# Mutational analysis of a nanobody designed against an Undibacterium metal-binding domain protein

The target is a heavy metal translocating P-type ATPase metal-binding domain-containing protein from Undibacterium, and the sequence used may represent a single domain of it: MHGFLITMISALSYLISRLPLPSAEKKSVVCFHCGERSRPSQTLYIQFNHAQQAVCCHGCLAILQAVEKNQMTADYLRARDELNPS

The starting binder is a nanobody (VHH) of 124 residues: QVQLVESGGGLVQPGGSLRLSCAASGFTISRVTMAWFRQAPGKEREGVSWLLPIGDATTYVDSVKDRFTISRHNANNTVYLQMNMLKPEDTAIYYCAAIRFPGDPGLPDKADYWGQGTQVTVSS

Modelled complex:
């Protein structure tokens, strides 16, 4: 075994380990549709009701796209208030 | 007691059509997101189509757009999935699901109620 080769492999492993890992990232972004949290690197964004909104997954994205396509943003917001009164 | 009962599955040739039905009891389907999911052999259960409780807005995964149509008939509390231009890759167990609004529609563990499933097989 050449120590030179082991050293080069170790250096590469060290450099790879310094890259940002998704598993260390906190779920900090609140989904506009369902309220679940997602990691910033996995969060999706959509223009909804003239503003950018964050969503946690493609399912929630598809819902907001459908609401926009059918021009039902006011009905959507009213339904959210009815189902989650505060 | 809440129940979802699917029917209409079967064996069909490529290019054929099937209409799935999901009869709901114990709740009103117009107040929740109704959805169809499917699970192919060896794969995870995935969402296919959704019908929102607002204005009959619908959405679909790209692989079934323009081939599948979700609809409902409120008088009999039933949701349908019309499947046209069927392909072998559409072969799966199809499940009806009810998801509280505004719940996450893409995660199977977020659905409140499930049917037992109906087999669709597309094969020559």
């Amino acid at each position: 075994m050449h120590g030179f080769l082991i050293t080069m492999i170790s250096a590469l492993s060290y450099l790879i380990s310094r890259l940002p890992l998704p598993s260390a990232e906190k779920k900090s972004v609140v989904c506009f549709h369902c309220g679940e949290r997602s990691r910033p690197s996995q969060t999706l964004y959509i223009q909804f009701n003239h503003a950018q909104q964050a969503v946690c997954c493609h399912g929630c994205l598809a819902i907001l796209q459908a609401v926009e396509k059918n021009q039902m943003t006011a009905d959507y917001l009213r339904a959210r208030d009815e189902l989650n009164p505060s | 007691q809440v129940q979802l009962v699917e029917s209409g599955g079967g064996l069909v040739q490529p290019g054929g059509s099937l209409r799935l039905s999901c009869a709901a009891s114990g709740f009103t389907i117009s107040r929740v997101t109704m959805a169809w999911f499917r699970q192919a052999p060896g794969k995870e259960r995935e969402g296919v189509s959704w019908l929102l409780p607002i204005g009959d807005a619908t959405t679909y995964v790209d692989s079934v757009k323009d081939r599948f149509t979700i609809s409902r008939h409120n008088a009999n509390n039933t949701v349908y999935l019309q499947m046209n231009m069927l392909k072998p890759e559409d072969t799966a167990i199809y499940y009806c699901a009810a998801i509280r609004f505004p719940g996450d529609p893409g995660l199977p563990d977020k659905a409140d109620y499930w049917g037992q499933g109906t087999q669709v097989t597309v094969s020559s």

Residues are numbered sequentially along each chain, without an antibody numbering scheme. All structures and changes in binding described here are computational predictions rather than experimental observations.

The site combines a helical surface of the target, running from Gly59 to Leu83, with the loop residues His33, Cys34, Cys56, Cys57 and Asn84 and the strand residue Glu36. In the starting design, CDR3 of the nanobody supplies most of the contacts. Its Phe101 lies against target His33, Tyr76, Ala79, Arg80 and Leu83, its Pro102 meets His33, Arg80 and Asn84, and its Gly103 forms a backbone hydrogen bond to His33. Further along the loop, Asp104 rests on target Cys34 and Cys60, Pro105 covers Gly59, Cys60 and Ile63, and Lys110 forms a salt bridge with Glu36. From CDR2, Leu52 contacts target Ile63 and Ile54 contacts target Tyr76. Each variant is built from, and compared with, the best design so far, here called the working design.

(1) The first variant changes phenylalanine 101 to tryptophan and glycine 106 to asparagine, both in CDR3, and is inferior to the starting design by the score. Phe101 lies between target His33 and the helix bearing Tyr76, whereas Gly106 only grazes target Gly59. The variant cannot be placed reliably on the target, so its new contacts are unknown. The larger indole ring may fit poorly where the phenyl ring sat, but its effect cannot be separated from that of the asparagine.

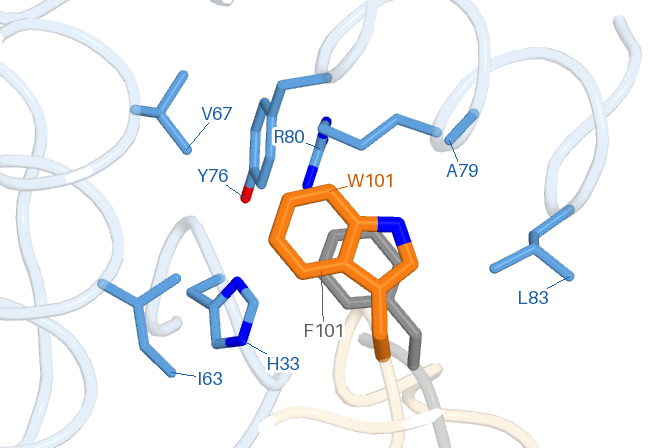
Phenylalanine 101 to tryptophan, with the old side chain in gray, the new one in orange and target residues, including His33, Tyr76, Arg80 and Leu83, in blue. In every panel, a dashed line is a polar contact in that particular model; the discussion ignores those that don't recur across predictions.

(2) Mutating glycine 55 to valine in CDR2 is expected to hurt binding. The glycine makes only marginal contact with target Met72, and no dependable arrangement of the complex emerges with valine. One possible explanation is that a branched side chain crowds this part of the loop or disfavors a backbone shape open to glycine.

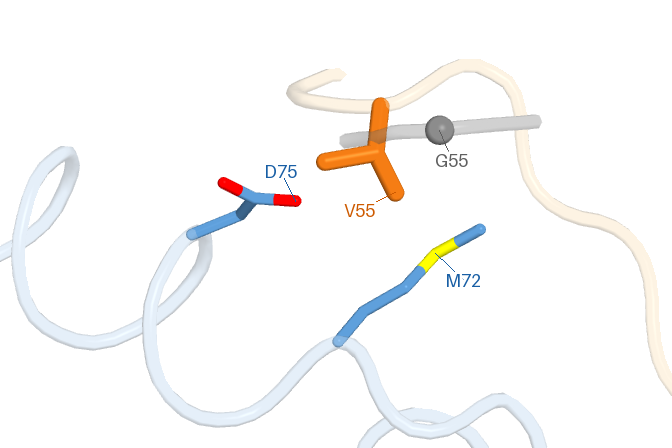
Glycine 55 to valine, beside target Met72 and Asp75.

(3) A change of proline 102 to serine in CDR3 gives a variant that is inferior by the score. The proline ring sits against target His33, Arg80 and Asn84, while the position of the serine variant is uncertain. A small hydroxyl-bearing side chain may be a poor substitute on this surface. The starting sequence remains the working design.

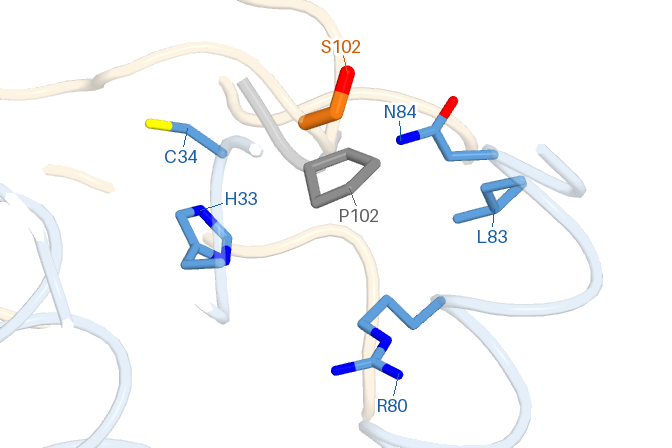
Proline 102 to serine, with target His33, Cys34, Arg80, Leu83 and Asn84.

(4) Isoleucine 54 to leucine in CDR2, together with aspartate 104 to asparagine in CDR3, is expected to help. Leu54 keeps the contact with target Tyr76 and also reaches Met72. Asn104 stays against target Cys34 but leaves Cys60, and binder Pro102 gains a backbone hydrogen bond to target His33. Leucine branches further from the backbone and may fit the hydrophobic patch better, while asparagine may avoid the cost of partly burying a charge. Neither mutation is tested alone, and both enter the working design.

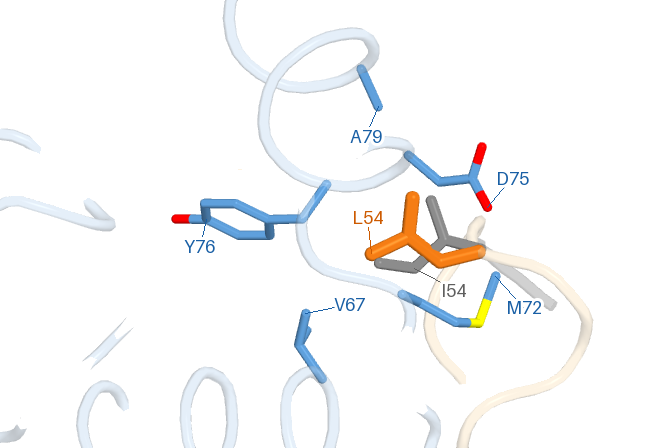
Isoleucine 54 to leucine, near target Val67, Met72 and Tyr76.

(5) Combining glycine 55 to phenylalanine with phenylalanine 101 to serine makes a variant far inferior by the score. No trustworthy model of its complex results. The first mutation puts a large ring where the binder scarcely reached target Met72, and the second removes the ring that spanned target His33, Tyr76, Ala79, Arg80 and Leu83. Loss of that broad packing is a plausible cause, although crowding in CDR2 may contribute.

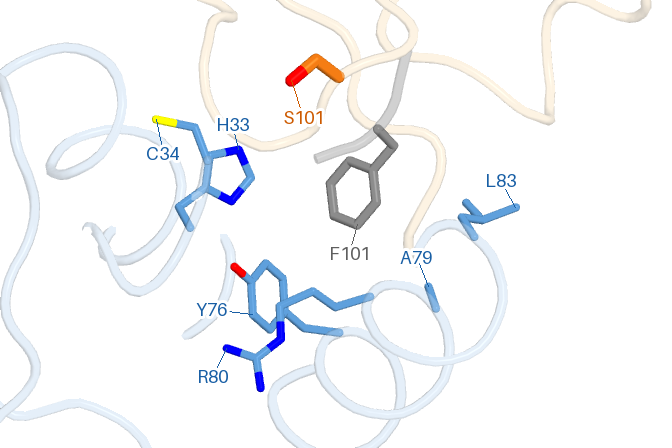
Phenylalanine 101 to serine, with the variant superimposed on the earlier design's pose among target His33, Tyr76, Ala79, Arg80 and Leu83.

(6) Alanine 57 to serine in CDR2 and proline 102 to glycine in CDR3 are together expected to hurt greatly. Ala57 lies at the fringe of target Asn70 and Met72, and Pro102 provides both its ring contacts and the hydrogen bond to target His33. The variant makes one position more polar and the other more flexible. Since it has no well-defined binding mode, the contacts cannot show which change matters.

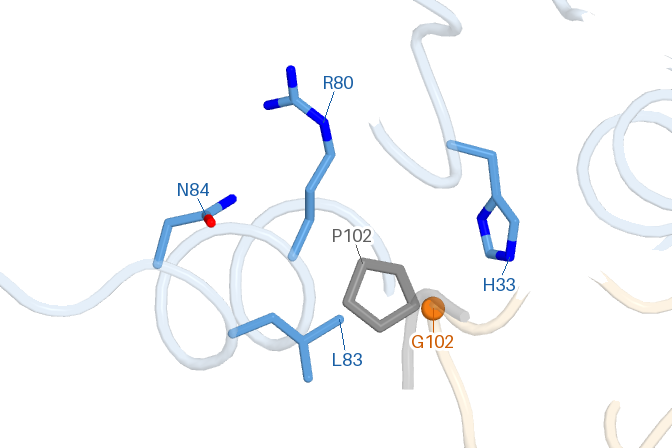
Proline 102 to glycine, with target His33, Arg80, Leu83 and Asn84.

(7) With alanine 57 to threonine and proline 105 to arginine, the design is markedly inferior by the score. Ala57 has little contact to lose, but Pro105 fits closely over target Gly59, Cys60 and Ile63. The new side chains cannot be located with confidence. A long, charged arginine seems ill suited to this largely nonpolar stretch of helix, although a contribution from the threonine cannot be excluded.

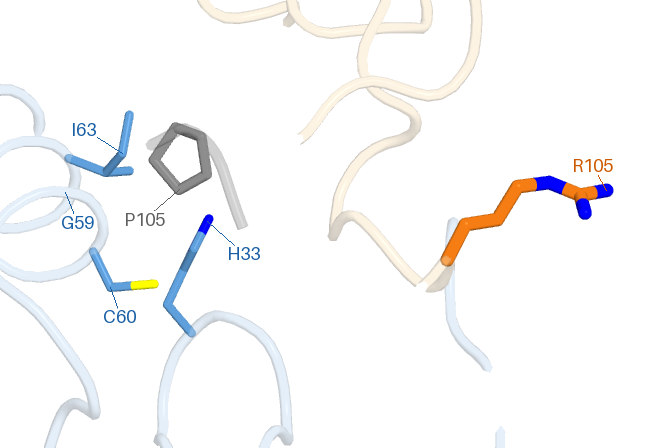
Proline 105 to arginine, overlaid on the earlier design's pose beside target His33, Gly59, Cys60 and Ile63.

(8) This variant returns leucine 54 to isoleucine and mutates asparagine 104 to isoleucine, a pairing expected to hurt severely. In the working design, Leu54 touches target Met72 and Tyr76, and Asn104 touches target Cys34. The variant's own contacts are unresolved. Isoleucine at position 54 was compatible with the starting complex, which casts some suspicion on replacing the polar amide at 104 with a branched hydrocarbon, but the comparison does not isolate it.

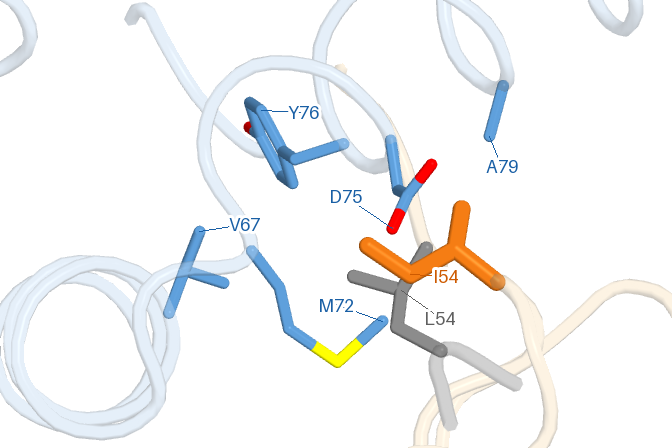
Leucine 54 to isoleucine, near target Val67, Met72 and Tyr76.

(9) Mutating both proline 102 to arginine and proline 105 to arginine leaves the design far inferior by the score. The two rings normally meet separate parts of the target, one around His33 and Arg80 and the other around Cys60 and Ile63. No reliable complex is predicted once both are replaced. The added bulk, the positive charges and the freer CDR3 backbone could each interfere with the fit.

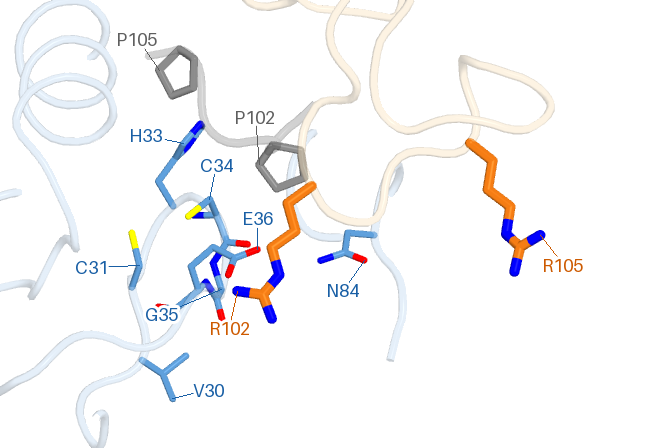
Proline 102 to arginine and proline 105 to arginine, placed on the earlier design's pose near target His33, Cys34, Glu36 and Asn84.

(10) The single mutation of alanine 57 to isoleucine is superior by the score. Where alanine only brushed target Asn70 and Met72, isoleucine packs against both and extends to Ala66 and Val67. The larger aliphatic side chain appears to fill a mostly hydrophobic patch that a methyl group leaves uncovered. Serine and threonine at this position were smaller and more polar, and each came with a second mutation, so they said little about its potential. Ile57 joins Leu54 and Asn104 in the working design.

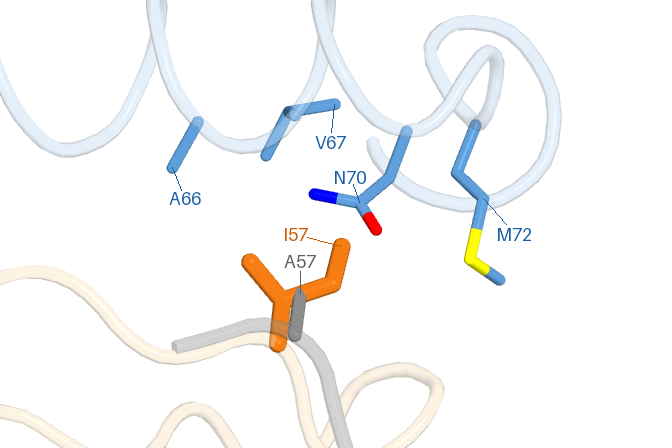
Alanine 57 to isoleucine, with target Ala66, Val67, Asn70 and Met72.

(11) Valine 32 to tyrosine in CDR1, paired with phenylalanine 101 to leucine, is expected to hurt substantially. Val32 has no persistent contact with the target, whereas Phe101 is at the center of the interface. The variant lacks a credible bound arrangement. Leucine may cover too little of the surface between target His33 and Tyr76, or the new tyrosine may disturb the binder's own loops.

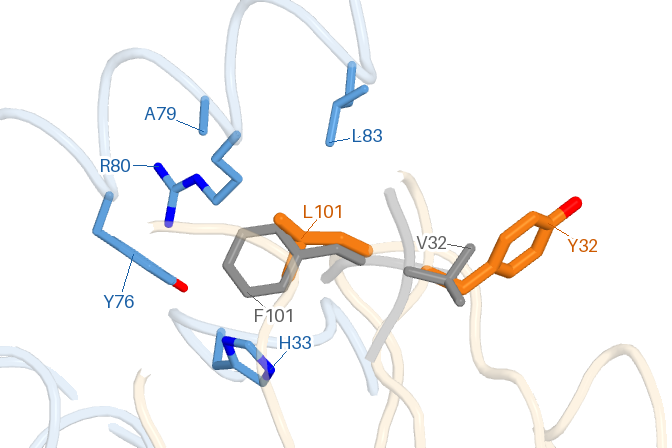
Phenylalanine 101 to leucine and valine 32 to tyrosine, with target His33, Tyr76, Ala79, Arg80 and Leu83.

(12) Made alone, phenylalanine 101 to leucine is also far inferior by the score. The packing against target His33, Tyr76, Ala79, Arg80 and Leu83 again gives way to an uncertain complex, so the CDR1 mutation is not needed to explain the preceding result. Hydrophobic character alone seems insufficient here. The site probably favors the size and flat shape of a phenyl ring, a reading consistent with the tryptophan and serine variants.

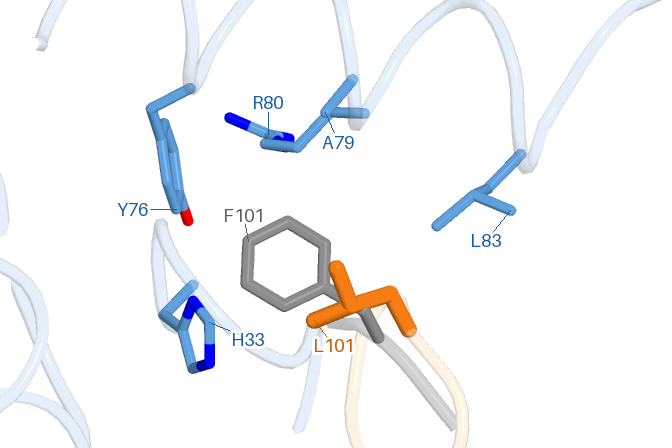
Phenylalanine 101 to leucine, among target His33, Tyr76, Ala79, Arg80 and Leu83.

(13) Proline 102 to glycine, now on its own, is expected to make little difference. Glycine retains only glancing contact with target His33 and Cys34, without the proline's hydrogen bond or packing, and binder Phe101 also loses its contact with His33. The contacts do not explain why these losses cost so little. The contrast with variant 6 could reflect position 57, which held serine there and holds isoleucine here. The working design keeps its proline.

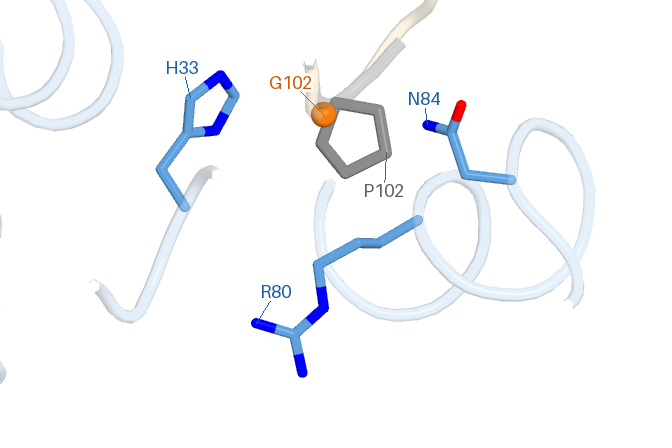
Proline 102 to glycine, beside target His33, Arg80 and Asn84.

(14) Two CDR3 mutations, glycine 103 to arginine and glycine 106 to valine, yield a variant that is superior by the score. Arg103 gives up the glycine's backbone hydrogen bond to target His33 and only skims His33 and Cys34. Val106 lightly touches target Cys57 and Gly59, whereas Gly106 had no stable contact in the working design. These small changes do not account for the gain. Replacing two glycines might restrict the loop in a useful shape, but this is conjecture and neither mutation can be credited alone. Both are carried forward.

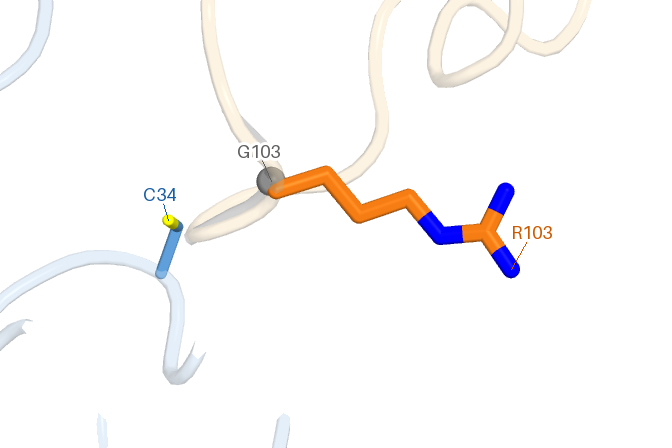
Glycine 103 to arginine, next to target Cys34.

(15) Reverting isoleucine 57 to alanine is expected to hurt a great deal. Alanine retains contact with target Asn70 but no longer reaches Ala66, Val67 or Met72. In addition, binder Lys65 comes close to target Lys69, a potentially repulsive pairing. The reversal supports the inference from variant 10 that filling this hydrophobic patch matters, now with a different CDR3 sequence.

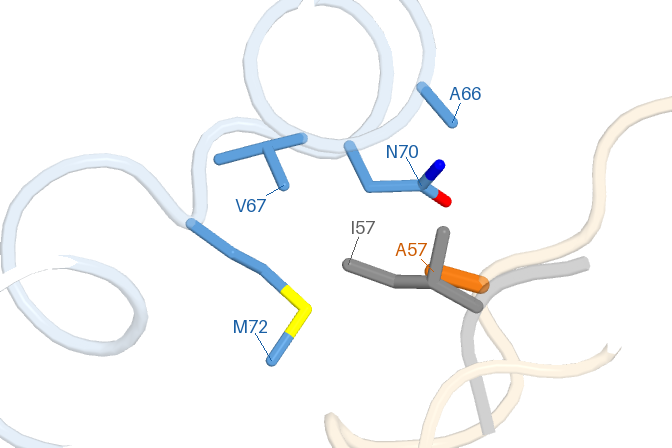
Isoleucine 57 to alanine, with target Ala66, Val67, Asn70 and Met72.

(16) The variant carrying threonine 59 to histidine in CDR2 is greatly inferior by the score. Binder Thr59 lies just within reach of target Ala62, Ile63 and Ala66, and with histidine the nanobody finds no convincing placement. An imidazole ring may be too large for the gap over this helix. Light contact therefore need not mean that there is room to grow.

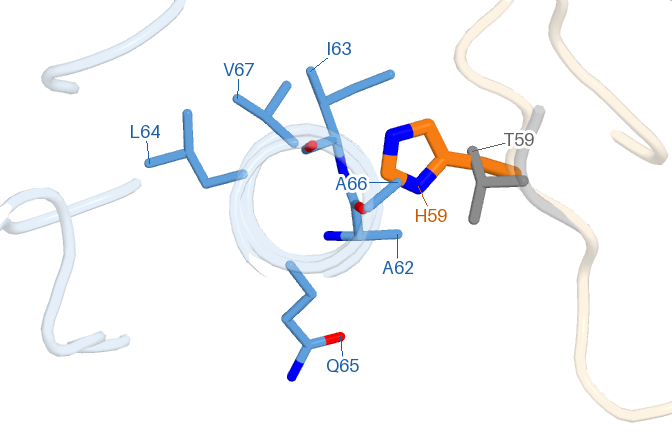
Threonine 59 to histidine, superimposed on the earlier design's pose along target Ala62 to Val67.

(17) Changing leucine 52 to phenylalanine, also in CDR2, is expected to hurt considerably. Leu52 rests on target Ile63, a natural pairing of aliphatic side chains, while the contacts of the phenylalanine cannot be established. As both residues are hydrophobic, the likelier difficulty is steric, with a broad, rigid ring occupying space suited to leucine.

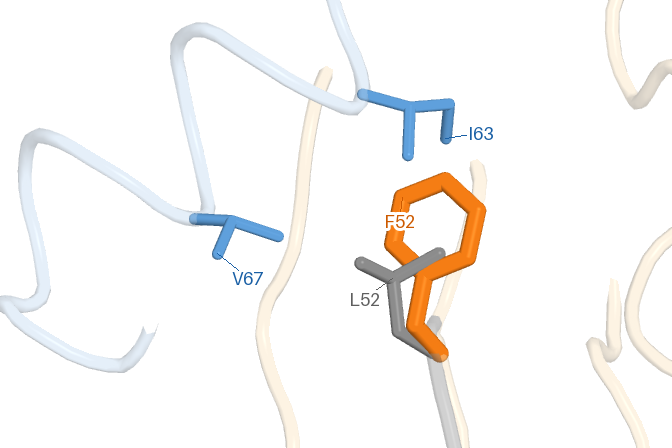
Leucine 52 to phenylalanine, overlaid on the earlier design's pose beside target Ile63 and Val67.

(18) Proline 102 to serine, repeated in the present working design, is inferior by the score. Serine contacts target Asn84 and forms a hydrogen bond with it, but loses the proline's interactions with His33 and Arg80. Binder Phe101 exchanges its packing on His33 for a backbone hydrogen bond, and binder Val106 settles against target Gly59. The new polar interactions apparently do not compensate, perhaps because they replace bonds to water. Since glycine was tolerated in variant 13, loss of the ring is unlikely to be the whole explanation.

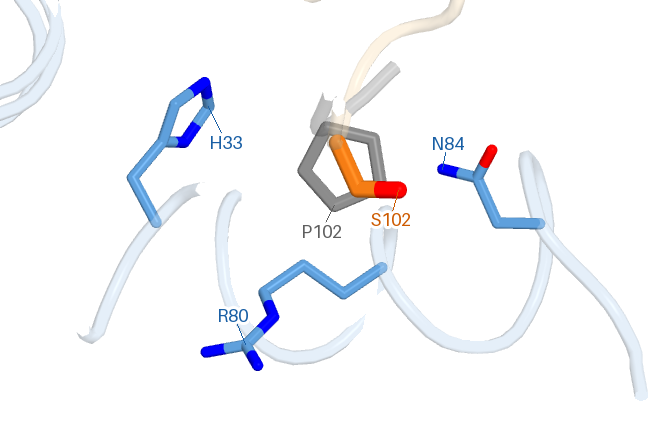
Proline 102 to serine, with target His33, Arg80 and Asn84.

(19) Arginine 103 to histidine combined with asparagine 104 to isoleucine is expected to hurt sharply. His103 meets target Asn84, where arginine had skimmed His33 and Cys34, and Ile104 loses the Cys34 contact without finding another. The nanobody shifts on the target. Its Trp50 and Thr59 gain contacts with target Gly59 and Ala66, respectively, but its Ile57 leaves Val67, its Pro105 leaves Gly59 and Cys60, and its Lys65 approaches target Lys69. Both variants containing Ile104 fare badly, which suggests that it is unsuitable, although each carries another mutation.

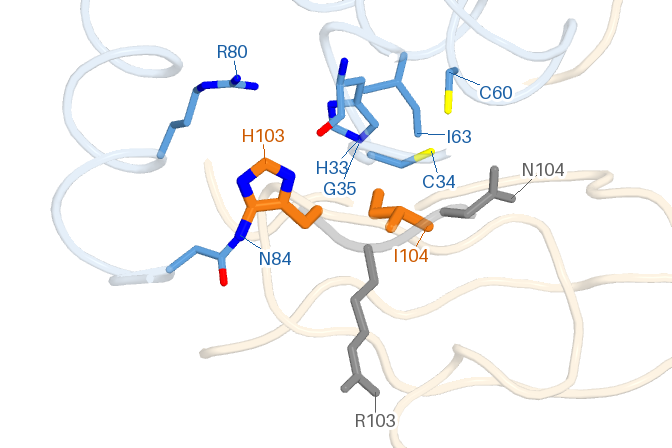
Arginine 103 to histidine and asparagine 104 to isoleucine, with target residues including His33, Cys34, Cys60 and Asn84.

The best design overall is variant 14, which is far superior to the starting design by the score. It carries isoleucine 54 to leucine, alanine 57 to isoleucine, glycine 103 to arginine, aspartate 104 to asparagine and glycine 106 to valine, and its interface is predicted with confidence.

Its sequence is: QVQLVESGGGLVQPGGSLRLSCAASGFTISRVTMAWFRQAPGKEREGVSWLLPLGDITTYVDSVKDRFTISRHNANNTVYLQMNMLKPEDTAIYYCAAIRFPRNPVLPDKADYWGQGTQVTVSS

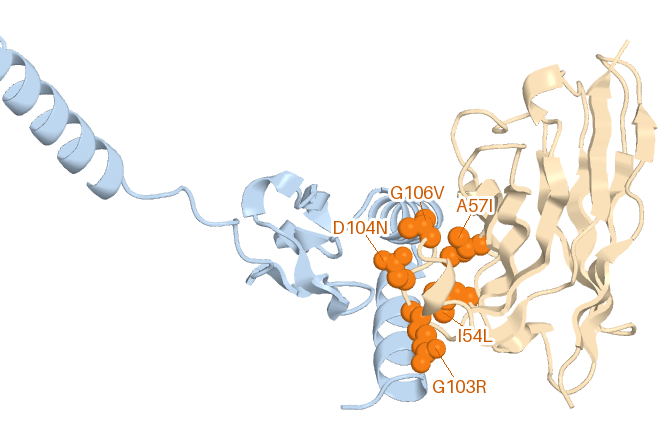
The whole final complex, with the target in pale blue, the binder in pale orange and the side chains that differ from the starting design as orange spheres.

Against this target, the predictions favor a binder that covers the helical surface with closely fitted hydrophobic side chains while CDR3 also engages the loop at His33 and Cys34. The clearest preferences are for phenylalanine at binder position 101, between target His33 and the Tyr76 helix, and for a substantial aliphatic residue such as isoleucine at 57, against target Ala66, Val67, Asn70 and Met72. Leucine at 52 suits target Ile63. Proline at 102 is preferred to serine, although glycine is tolerated in one background.

The favored design also places Leu54 on target Tyr76, a neutral, polar Asn104 on Cys34 and a compact Pro105 over Gly59, Cys60 and Ile63, and it includes Arg103 and Val106 at the edge of the interface. Support for these comes only from paired mutations, and the salt bridge from binder Lys110 to target Glu36 is retained but untested. The predictions argue against shrinking residue 57, replacing Phe101 or adding bulk at binder positions 52, 55 and 59. With less certainty, they also disfavor isoleucine at 104 and arginine at 105.